Substitutions in a nanobody against a Bacillales spore coat protein

The target was a spore coat protein from Bacillales: MLLPSTDTGLLTSHLEAHDGLISTVKMHLKEVENPFLHHLLSVKLKTMQSHVSVMLEMIDPDKNDFSEVPPLEELSNSTSSEEKKQKAATEMEIHLALQAKATTQSMAMDNFISALKMKNPEVKTAHVEMALQQMQLLKEVTTFLKENEAEVTPFSNPDEQRKVLEHFRHMRRE

The starting nanobody, numbered sequentially along the chain, was: QVQLVESGGGLVQPGRSLRLSCAASGYTVSSGASAWYRQAPGKQRELVASILPLLGAAYADSVKGRFTISRDNGKNTVYLQMNSLKPEDTAVYYCNVASLRYWGQGTQVTVSS

The predicted pose of the binder on its target:
Amino acid sequence: MLLPSTDTGLLTSHLEAHDGLISTVKMHLKEVENPFLHHLLSVKLKTMQSHVSVMLEMIDPDKNDFSEVPPLEELSNSTSSEEKKQKAATEMEIHLALQAKATTQSMAMDNFISALKMKNPEVKTAHVEMALQQMQLLKEVTTFLKENEAEVTPFSNPDEQRKVLEHFRHMRRE
Amino acid sequence: QVQLVESGGGLVQPGRSLRLSCAASGYTVSSGASAWYRQAPGKQRELVASILPLLGAAYADSVKGRFTISRDNGKNTVYLQMNSLKPEDTAVYYCNVASLRYWGQGTQVTVSS
């Protein structure tokens, strides 16, 4: 099927970004010994590969349809734990996780932005799903960092929250 | 303070099943990574199965298809269902939560004729 030129341009940009990032994650996986980080990055890799597969079907002019984005659970279930060593995360592995956090966040933003601009409704919907998958990966990376004491989440106090609530409560009145 | 209490180990014949339990207190098992490790005499401790909060489970090749890791969030407990047990599965099994941070004391599984 033919796509609006806007959609083809956005797909090209995403495919270029995936080309570089897939290569990078493959290289990082060779160095990772922590089993939880290895599992997480493996799912990230398979997620990016699944998105590329769907995008290649979208851009093929001889196809009339494209596959649905596979659920993350399906991609995770196909991942094998090849790491047999008990290894706490090293400083290098923490840095790789921080990089994965940044790239996952950026890809989620880019997918949402593209979905707003895309004109084919099915291509638009697929990119929303791709963005939501990046958000799930982002939550997982953040959990990994927190469990390894590399993520800080300070909470506000009740008085600060009450002041905000009271200031904007008027919007609920007539 | 985090405490992990493992149970369900024992002596069983090859081909039988066991279910290991790891009850946690002071830590919510659904909020982070959980895993089962095992250590046979004279060998290094090895990962058997892990489960991530959102991304599901992963297994060592030696146990894939035979073992299942799961959680019961209402009981704050991690399980390892071990089917088709082999003598090679004989080891002390350790529960782990929070990505290698907290460990149980271990429970012995012995598979012997």

All complexes and binding outcomes described here were computed, not measured.

The first variant carried p.Arg101Phe in the binder's CDR3, where arginine formed a salt bridge with target Glu149. It was predicted to bind more weakly than the starting design, which remained the parent. No reliable binding mode emerged, but phenylalanine probably suited this acidic patch poorly because it could not pair with a charge.

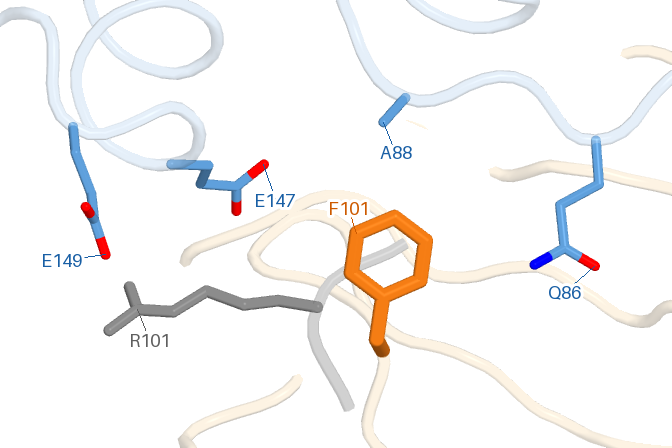
Binder p.Arg101Phe is overlaid on the parent's pose near target Gln86, Ala88, Glu147 and Glu149, with the old side chain gray, the new one orange and target residues blue. In every panel, a dashed line is a polar contact in that particular model; the description keeps to bonds found in a majority of the models.

In CDR1, p.Ser34Asn replaced a serine that only grazed target Phe36. The substitution was expected to reduce affinity and was dropped. The modeled placement was uncertain, leaving the cause unclear.

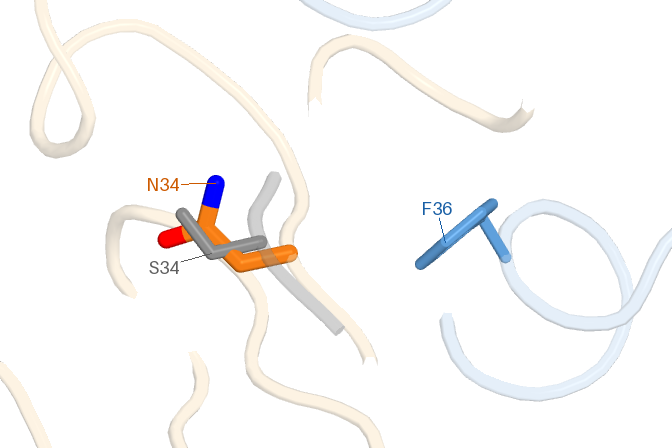
Binder p.Ser34Asn is shown with target Phe36.

In CDR2, p.Leu54Phe changed a leucine that rested against target Lys139 and made a backbone hydrogen bond to Glu140. This variant was predicted to bind far more tightly and became the parent. Phenylalanine kept those contacts, adding packing against target Glu140 and a backbone hydrogen bond to Gln136. In the framework, binder Tyr37 gained a hydrogen bond to the backbone of target Lys85, and binder Leu47 engaged target Ser81 and Glu83. The broad ring may have covered the hydrocarbon stems of the lysine and glutamate more fully.

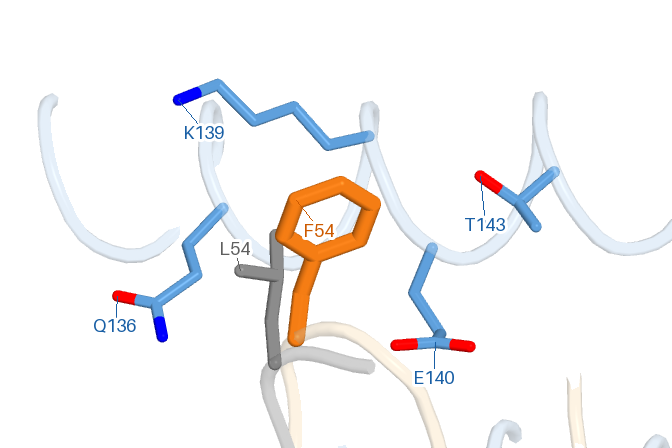
Binder p.Leu54Phe is shown with target Gln136, Lys139, Glu140 and Thr143.

Next, p.Phe54Thr exchanged that ring, lying against target Lys139 and Glu140, for a small polar side chain. Predicted binding was much worse, so phenylalanine stayed. Threonine added hydrogen bonds to target Gln136 and Glu140, but the packing on Glu140 and the recently gained framework contacts disappeared. Extra hydrogen bonds apparently could not replace the ring's surface.

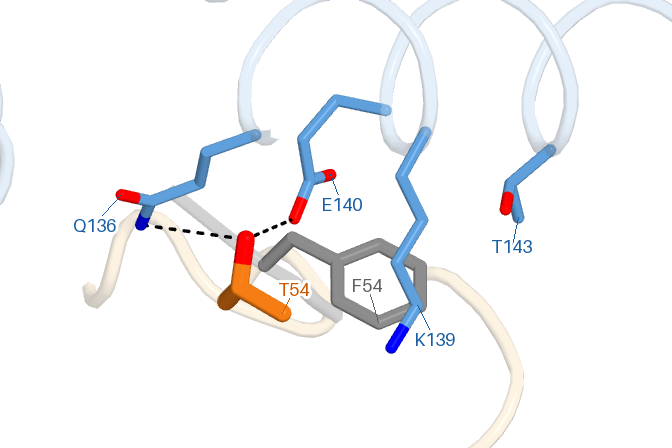
Binder p.Phe54Thr appears beside target Gln136, Lys139, Glu140 and Thr143.

Another variant combined p.Ser50Pro and p.Leu55Glu in CDR2. The serine touched target Phe36 and hydrogen-bonded to His39, while the leucine nestled among target Leu40, Val43, Gln136, Leu137 and Glu140. The pair was expected to reduce affinity greatly and was discarded. No dependable complex was obtained. Burying a charge among hydrophobic residues could have been costly, as could proline's rigid backbone and lack of a hydroxyl, but the effects could not be separated.

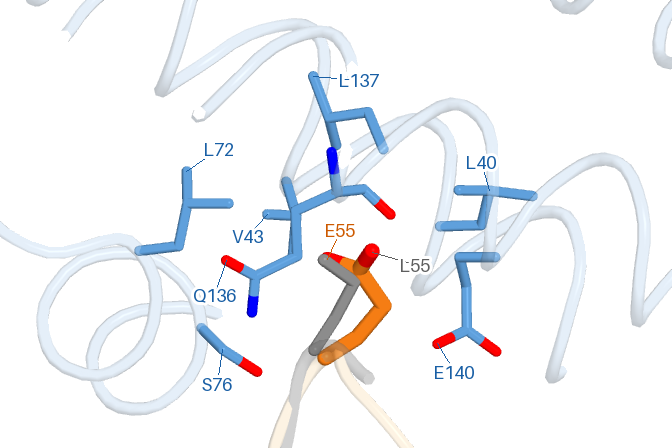
Binder p.Leu55Glu is overlaid on the parent's pose among target Leu40, Val43, Leu72, Ser76, Gln136, Leu137 and Glu140.

The substitutions p.Phe54Ser and p.Arg101Asn also came together. The phenylalanine lay on target Lys139 and Glu140, and the arginine paired with target Glu149 and hydrogen-bonded to the backbone of Glu147. Far inferior by the score, this variant was set aside. Its position on the target was unresolved, and losing the ring, the charge or both may have been responsible.

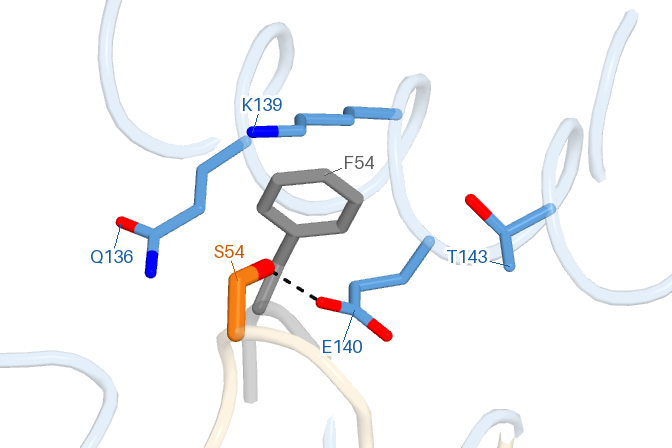
Binder p.Phe54Ser is shown with target Gln136, Lys139, Glu140 and Thr143.

In CDR3, p.Ala98Gly removed the methyl group from a residue in marginal contact with target Glu147. It was predicted to boost binding and was carried forward. Glycine's own contact was just as slight, but binder Arg101 gained a salt bridge to target Glu147, and binder Arg45 a hydrogen bond to target Gln86. A more flexible backbone perhaps let the loop settle more favorably.

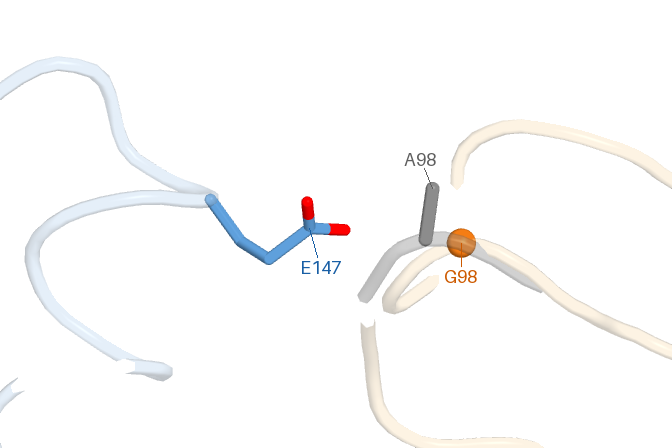
Binder p.Ala98Gly appears beside target Glu147.

On this parent, p.Ala33Leu enlarged a CDR1 alanine that sat against target Phe36. The variant was predicted to bind much more weakly and was not kept. Leucine additionally reached target Thr143, Phe144 and Glu147, while binder Arg101 traded its salt bridge with target Glu147 for one with Glu149, and binder Ala57 lost a backbone hydrogen bond to target Ser76. The bulk may have displaced neighboring loops.

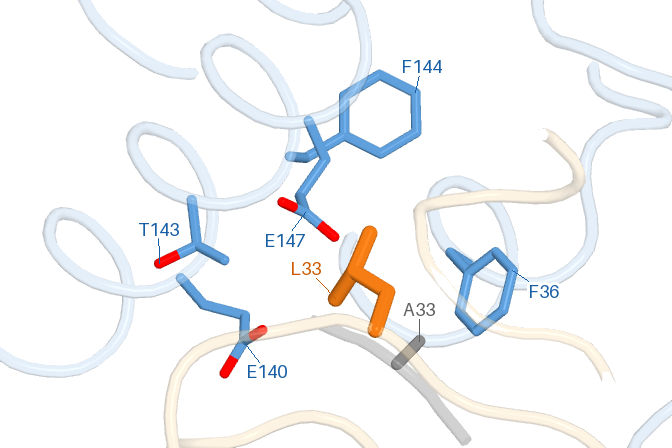
Binder p.Ala33Leu is shown with target Phe36, Glu140, Thr143, Phe144 and Glu147.

With p.Ala33Lys, the same alanine on target Phe36 became long and positively charged. Expected affinity fell sharply, and alanine was retained. The nanobody could not be placed with confidence, but together with the leucine result this suggested a site with little spare room.

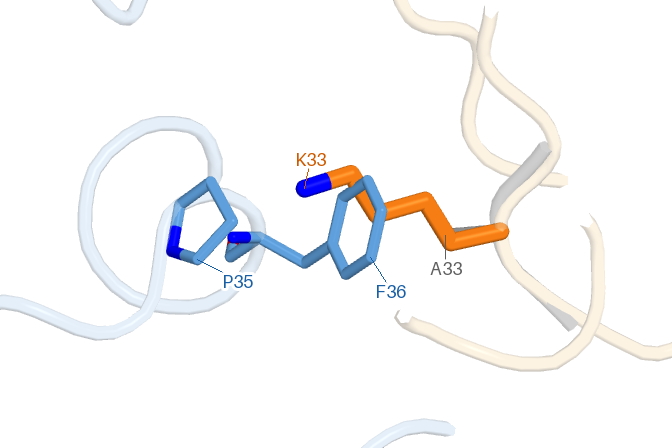
Binder p.Ala33Lys is overlaid on the parent's pose near target Pro35 and Phe36.

Elsewhere in CDR1, p.Tyr27Thr replaced a tyrosine that hydrogen-bonded to target Glu147. It was predicted to diminish binding greatly, so the parent stood. Modeling gave no trustworthy arrangement. Threonine also has a hydroxyl, but was probably too short to reach the glutamate.

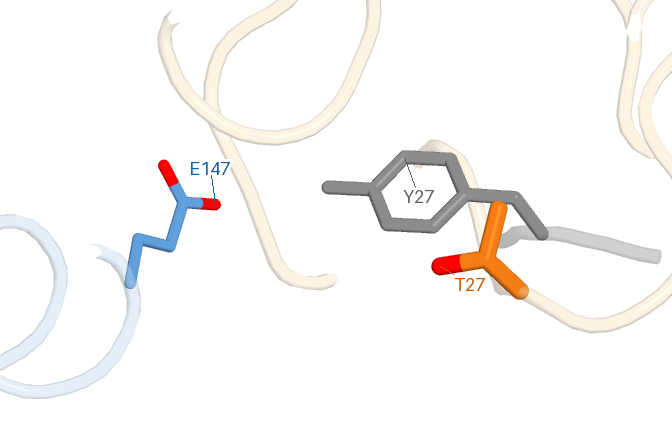
Binder p.Tyr27Thr appears beside target Glu147.

The next variant joined p.Ala57Ile in CDR2 with p.Leu100Phe in CDR3. The alanine made a backbone hydrogen bond to target Ser76, and the leucine contacted target Pro35, Phe36, Gln86 and Lys87. The combination was predicted to bind far worse and was dropped. Isoleucine lost the hydrogen bond and only brushed the target, while phenylalanine gave up target Pro35 and picked up Ala88. Either larger side chain might have fitted poorly.

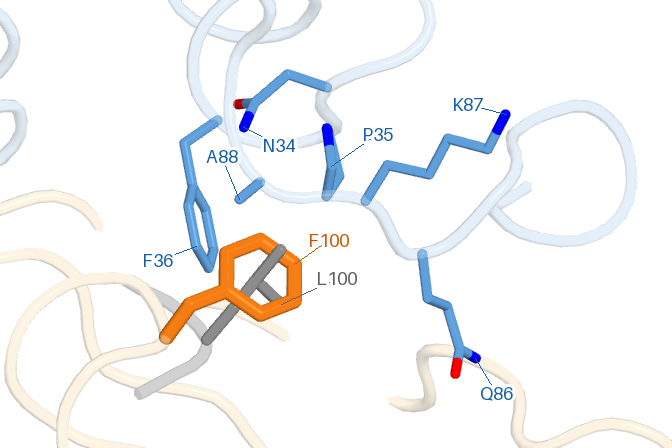
Binder p.Leu100Phe is shown with target Asn34, Pro35, Phe36, Gln86, Lys87 and Ala88.

Then p.Phe54Leu restored the original residue where phenylalanine now lay against target Gln136, Lys139 and Glu140. The reversion was inferior by the score and was not adopted. Leucine lost contact with target Gln136, binder Leu55 no longer packed against target Leu40, and binder Ala57 lost its bond to target Ser76. The ring seemed to help seat the rest of CDR2.

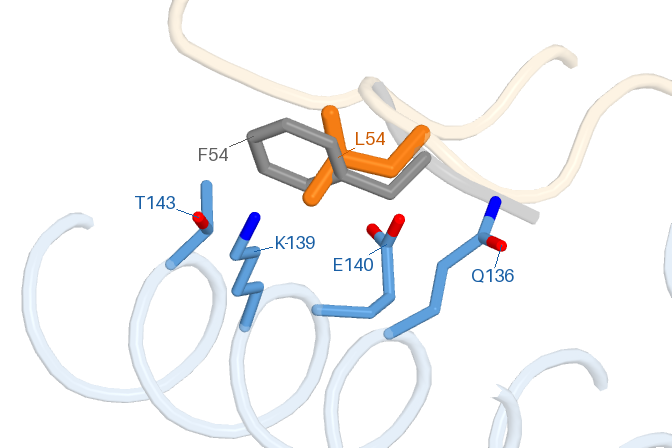
Binder p.Phe54Leu appears beside target Gln136, Lys139, Glu140 and Thr143.

The pair p.Ser31Glu and p.Pro53Val altered two lightly engaged residues, a CDR1 serine near target Thr143 and Glu147 and a CDR2 proline near target Glu140 and Thr143. It was expected to enhance affinity, and this variant became the parent. The glutamate stayed peripheral, whereas the valine leaned on target Thr143 and made a backbone hydrogen bond to Glu140. Hydrogen bonds from binder Arg45 to target Gln86 and binder Phe54 to target Gln136 were lost. Replacing proline frees a backbone NH, a plausible source of the gain, though neither substitution was tested alone.

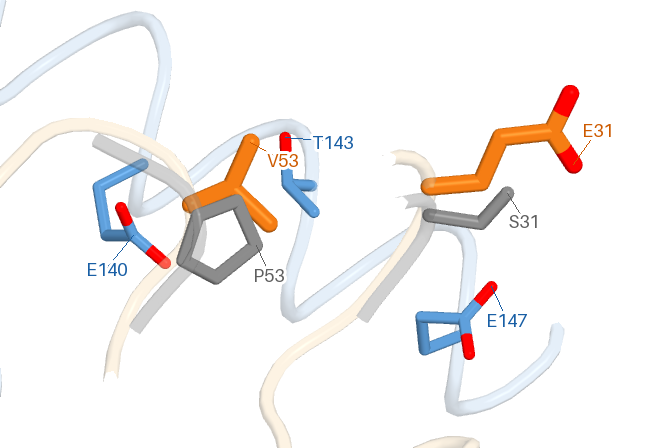
Binder p.Pro53Val and p.Ser31Glu are shown with target Glu140, Thr143 and Glu147.

In CDR2, p.Ser50Lys lengthened the serine that touched target Phe36 and hydrogen-bonded to His39. Binding was predicted to be weaker, so serine stayed. Lysine formed a salt bridge with target Glu83 and a hydrogen bond to the backbone of Pro35, but lacked the bond to His39. Binder Ala35 also lost its packing on target Phe36, and binder Tyr37 its bond to target Lys85. Accommodating lysine probably cost more than the salt bridge returned.

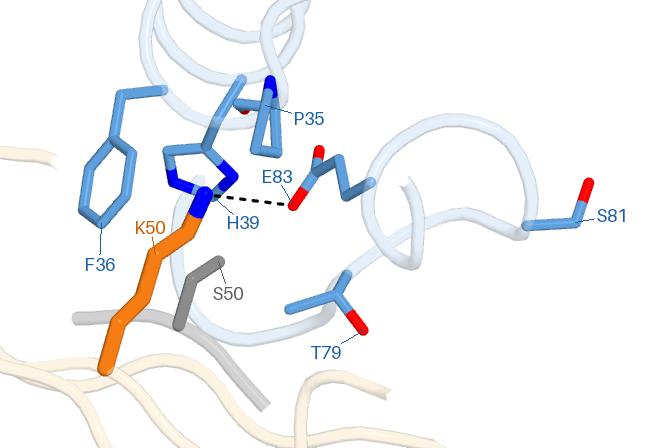
Binder p.Ser50Lys appears among target Pro35, Phe36, His39, Thr79, Ser81 and Glu83.

The substitution p.Gly56Thr added a side chain to a CDR2 glycine that skimmed target His39, Glu73 and Ser76. It was predicted to diminish binding substantially and was rejected. Threonine rested against target Glu73, while binder Tyr37 lost its bond to target Lys85 and binder Glu46 its contact with target Glu83. The loop may have needed a backbone shape that glycine adopts more easily.

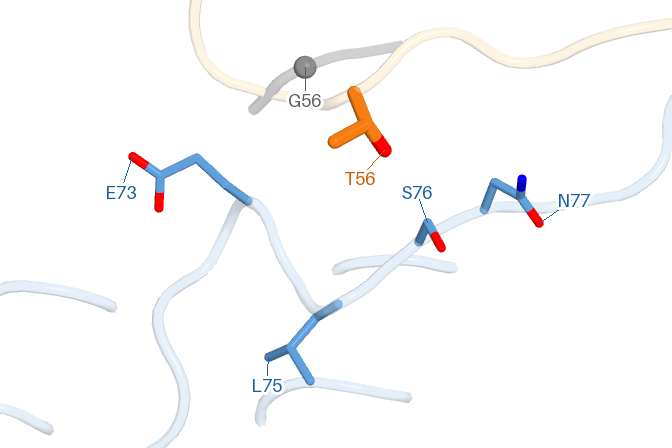
Binder p.Gly56Thr is shown with target Glu73, Leu75, Ser76 and Asn77.

With p.Phe54Val, a short branched side chain replaced the ring on target Lys139 and Glu140. The variant was predicted to bind worse, leaving the parent unchanged. Valine packed against target Gln136 and Lys139 but not Glu140, and binder Arg101 lost its salt bridge to target Glu147. Hydrophobicity without the ring's breadth seemed insufficient.

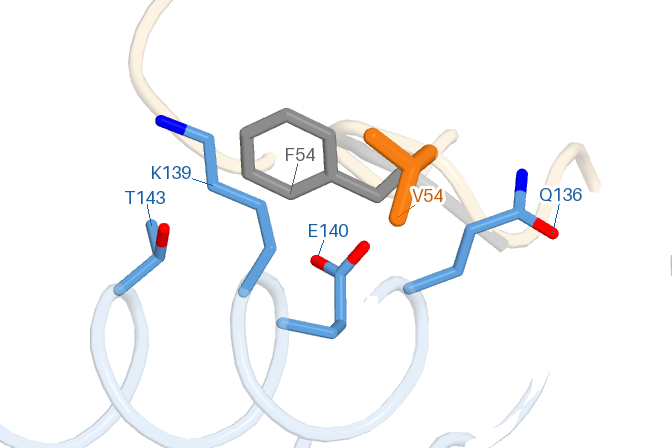
Binder p.Phe54Val appears beside target Gln136, Lys139, Glu140 and Thr143.

The best design overall carried p.Ser31Glu, p.Pro53Val, p.Leu54Phe and p.Ala98Gly. It had a confidently modeled interface and was predicted to bind far more tightly than the starting nanobody.

Its sequence was: QVQLVESGGGLVQPGRSLRLSCAASGYTVSEGASAWYRQAPGKQRELVASILVFLGAAYADSVKGRFTISRDNGKNTVYLQMNSLKPEDTAVYYCNVGSLRYWGQGTQVTVSS

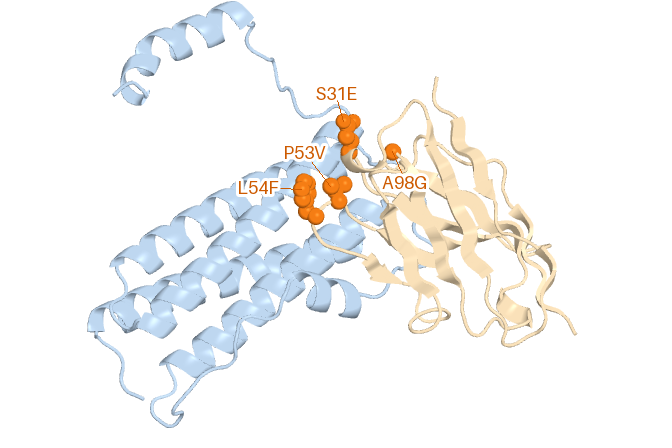
The whole final complex has the target in pale blue and the binder in pale orange, with side chains that differ from the start as orange spheres.

The predictions favored a hydrophobic CDR2 that also hydrogen-bonded through its backbone. Binder Phe54, on target Lys139 and Glu140, outperformed leucine, valine and threonine, while binder Leu55 occupied the patch around target Leu40, Val43 and Leu137. Binder Val53 added a backbone bond to target Glu140, though its benefit was seen only together with binder Glu31. Around target Phe36, the favored binder kept Ala33 and Ser50 small, alongside Leu100. Target Glu147 was best served by long polar partners, binder Tyr27 and Arg101. Glycine was preferred at binder positions 56 and 98, and the framework, including Tyr37 and Leu47, held the target loop from Ser80 to Gln86. The predictions argued against enlarging the binder's small residues at 33, 50 and 56 or shrinking its aromatic ones at 27 and 54, even when the replacement made new contacts of its own.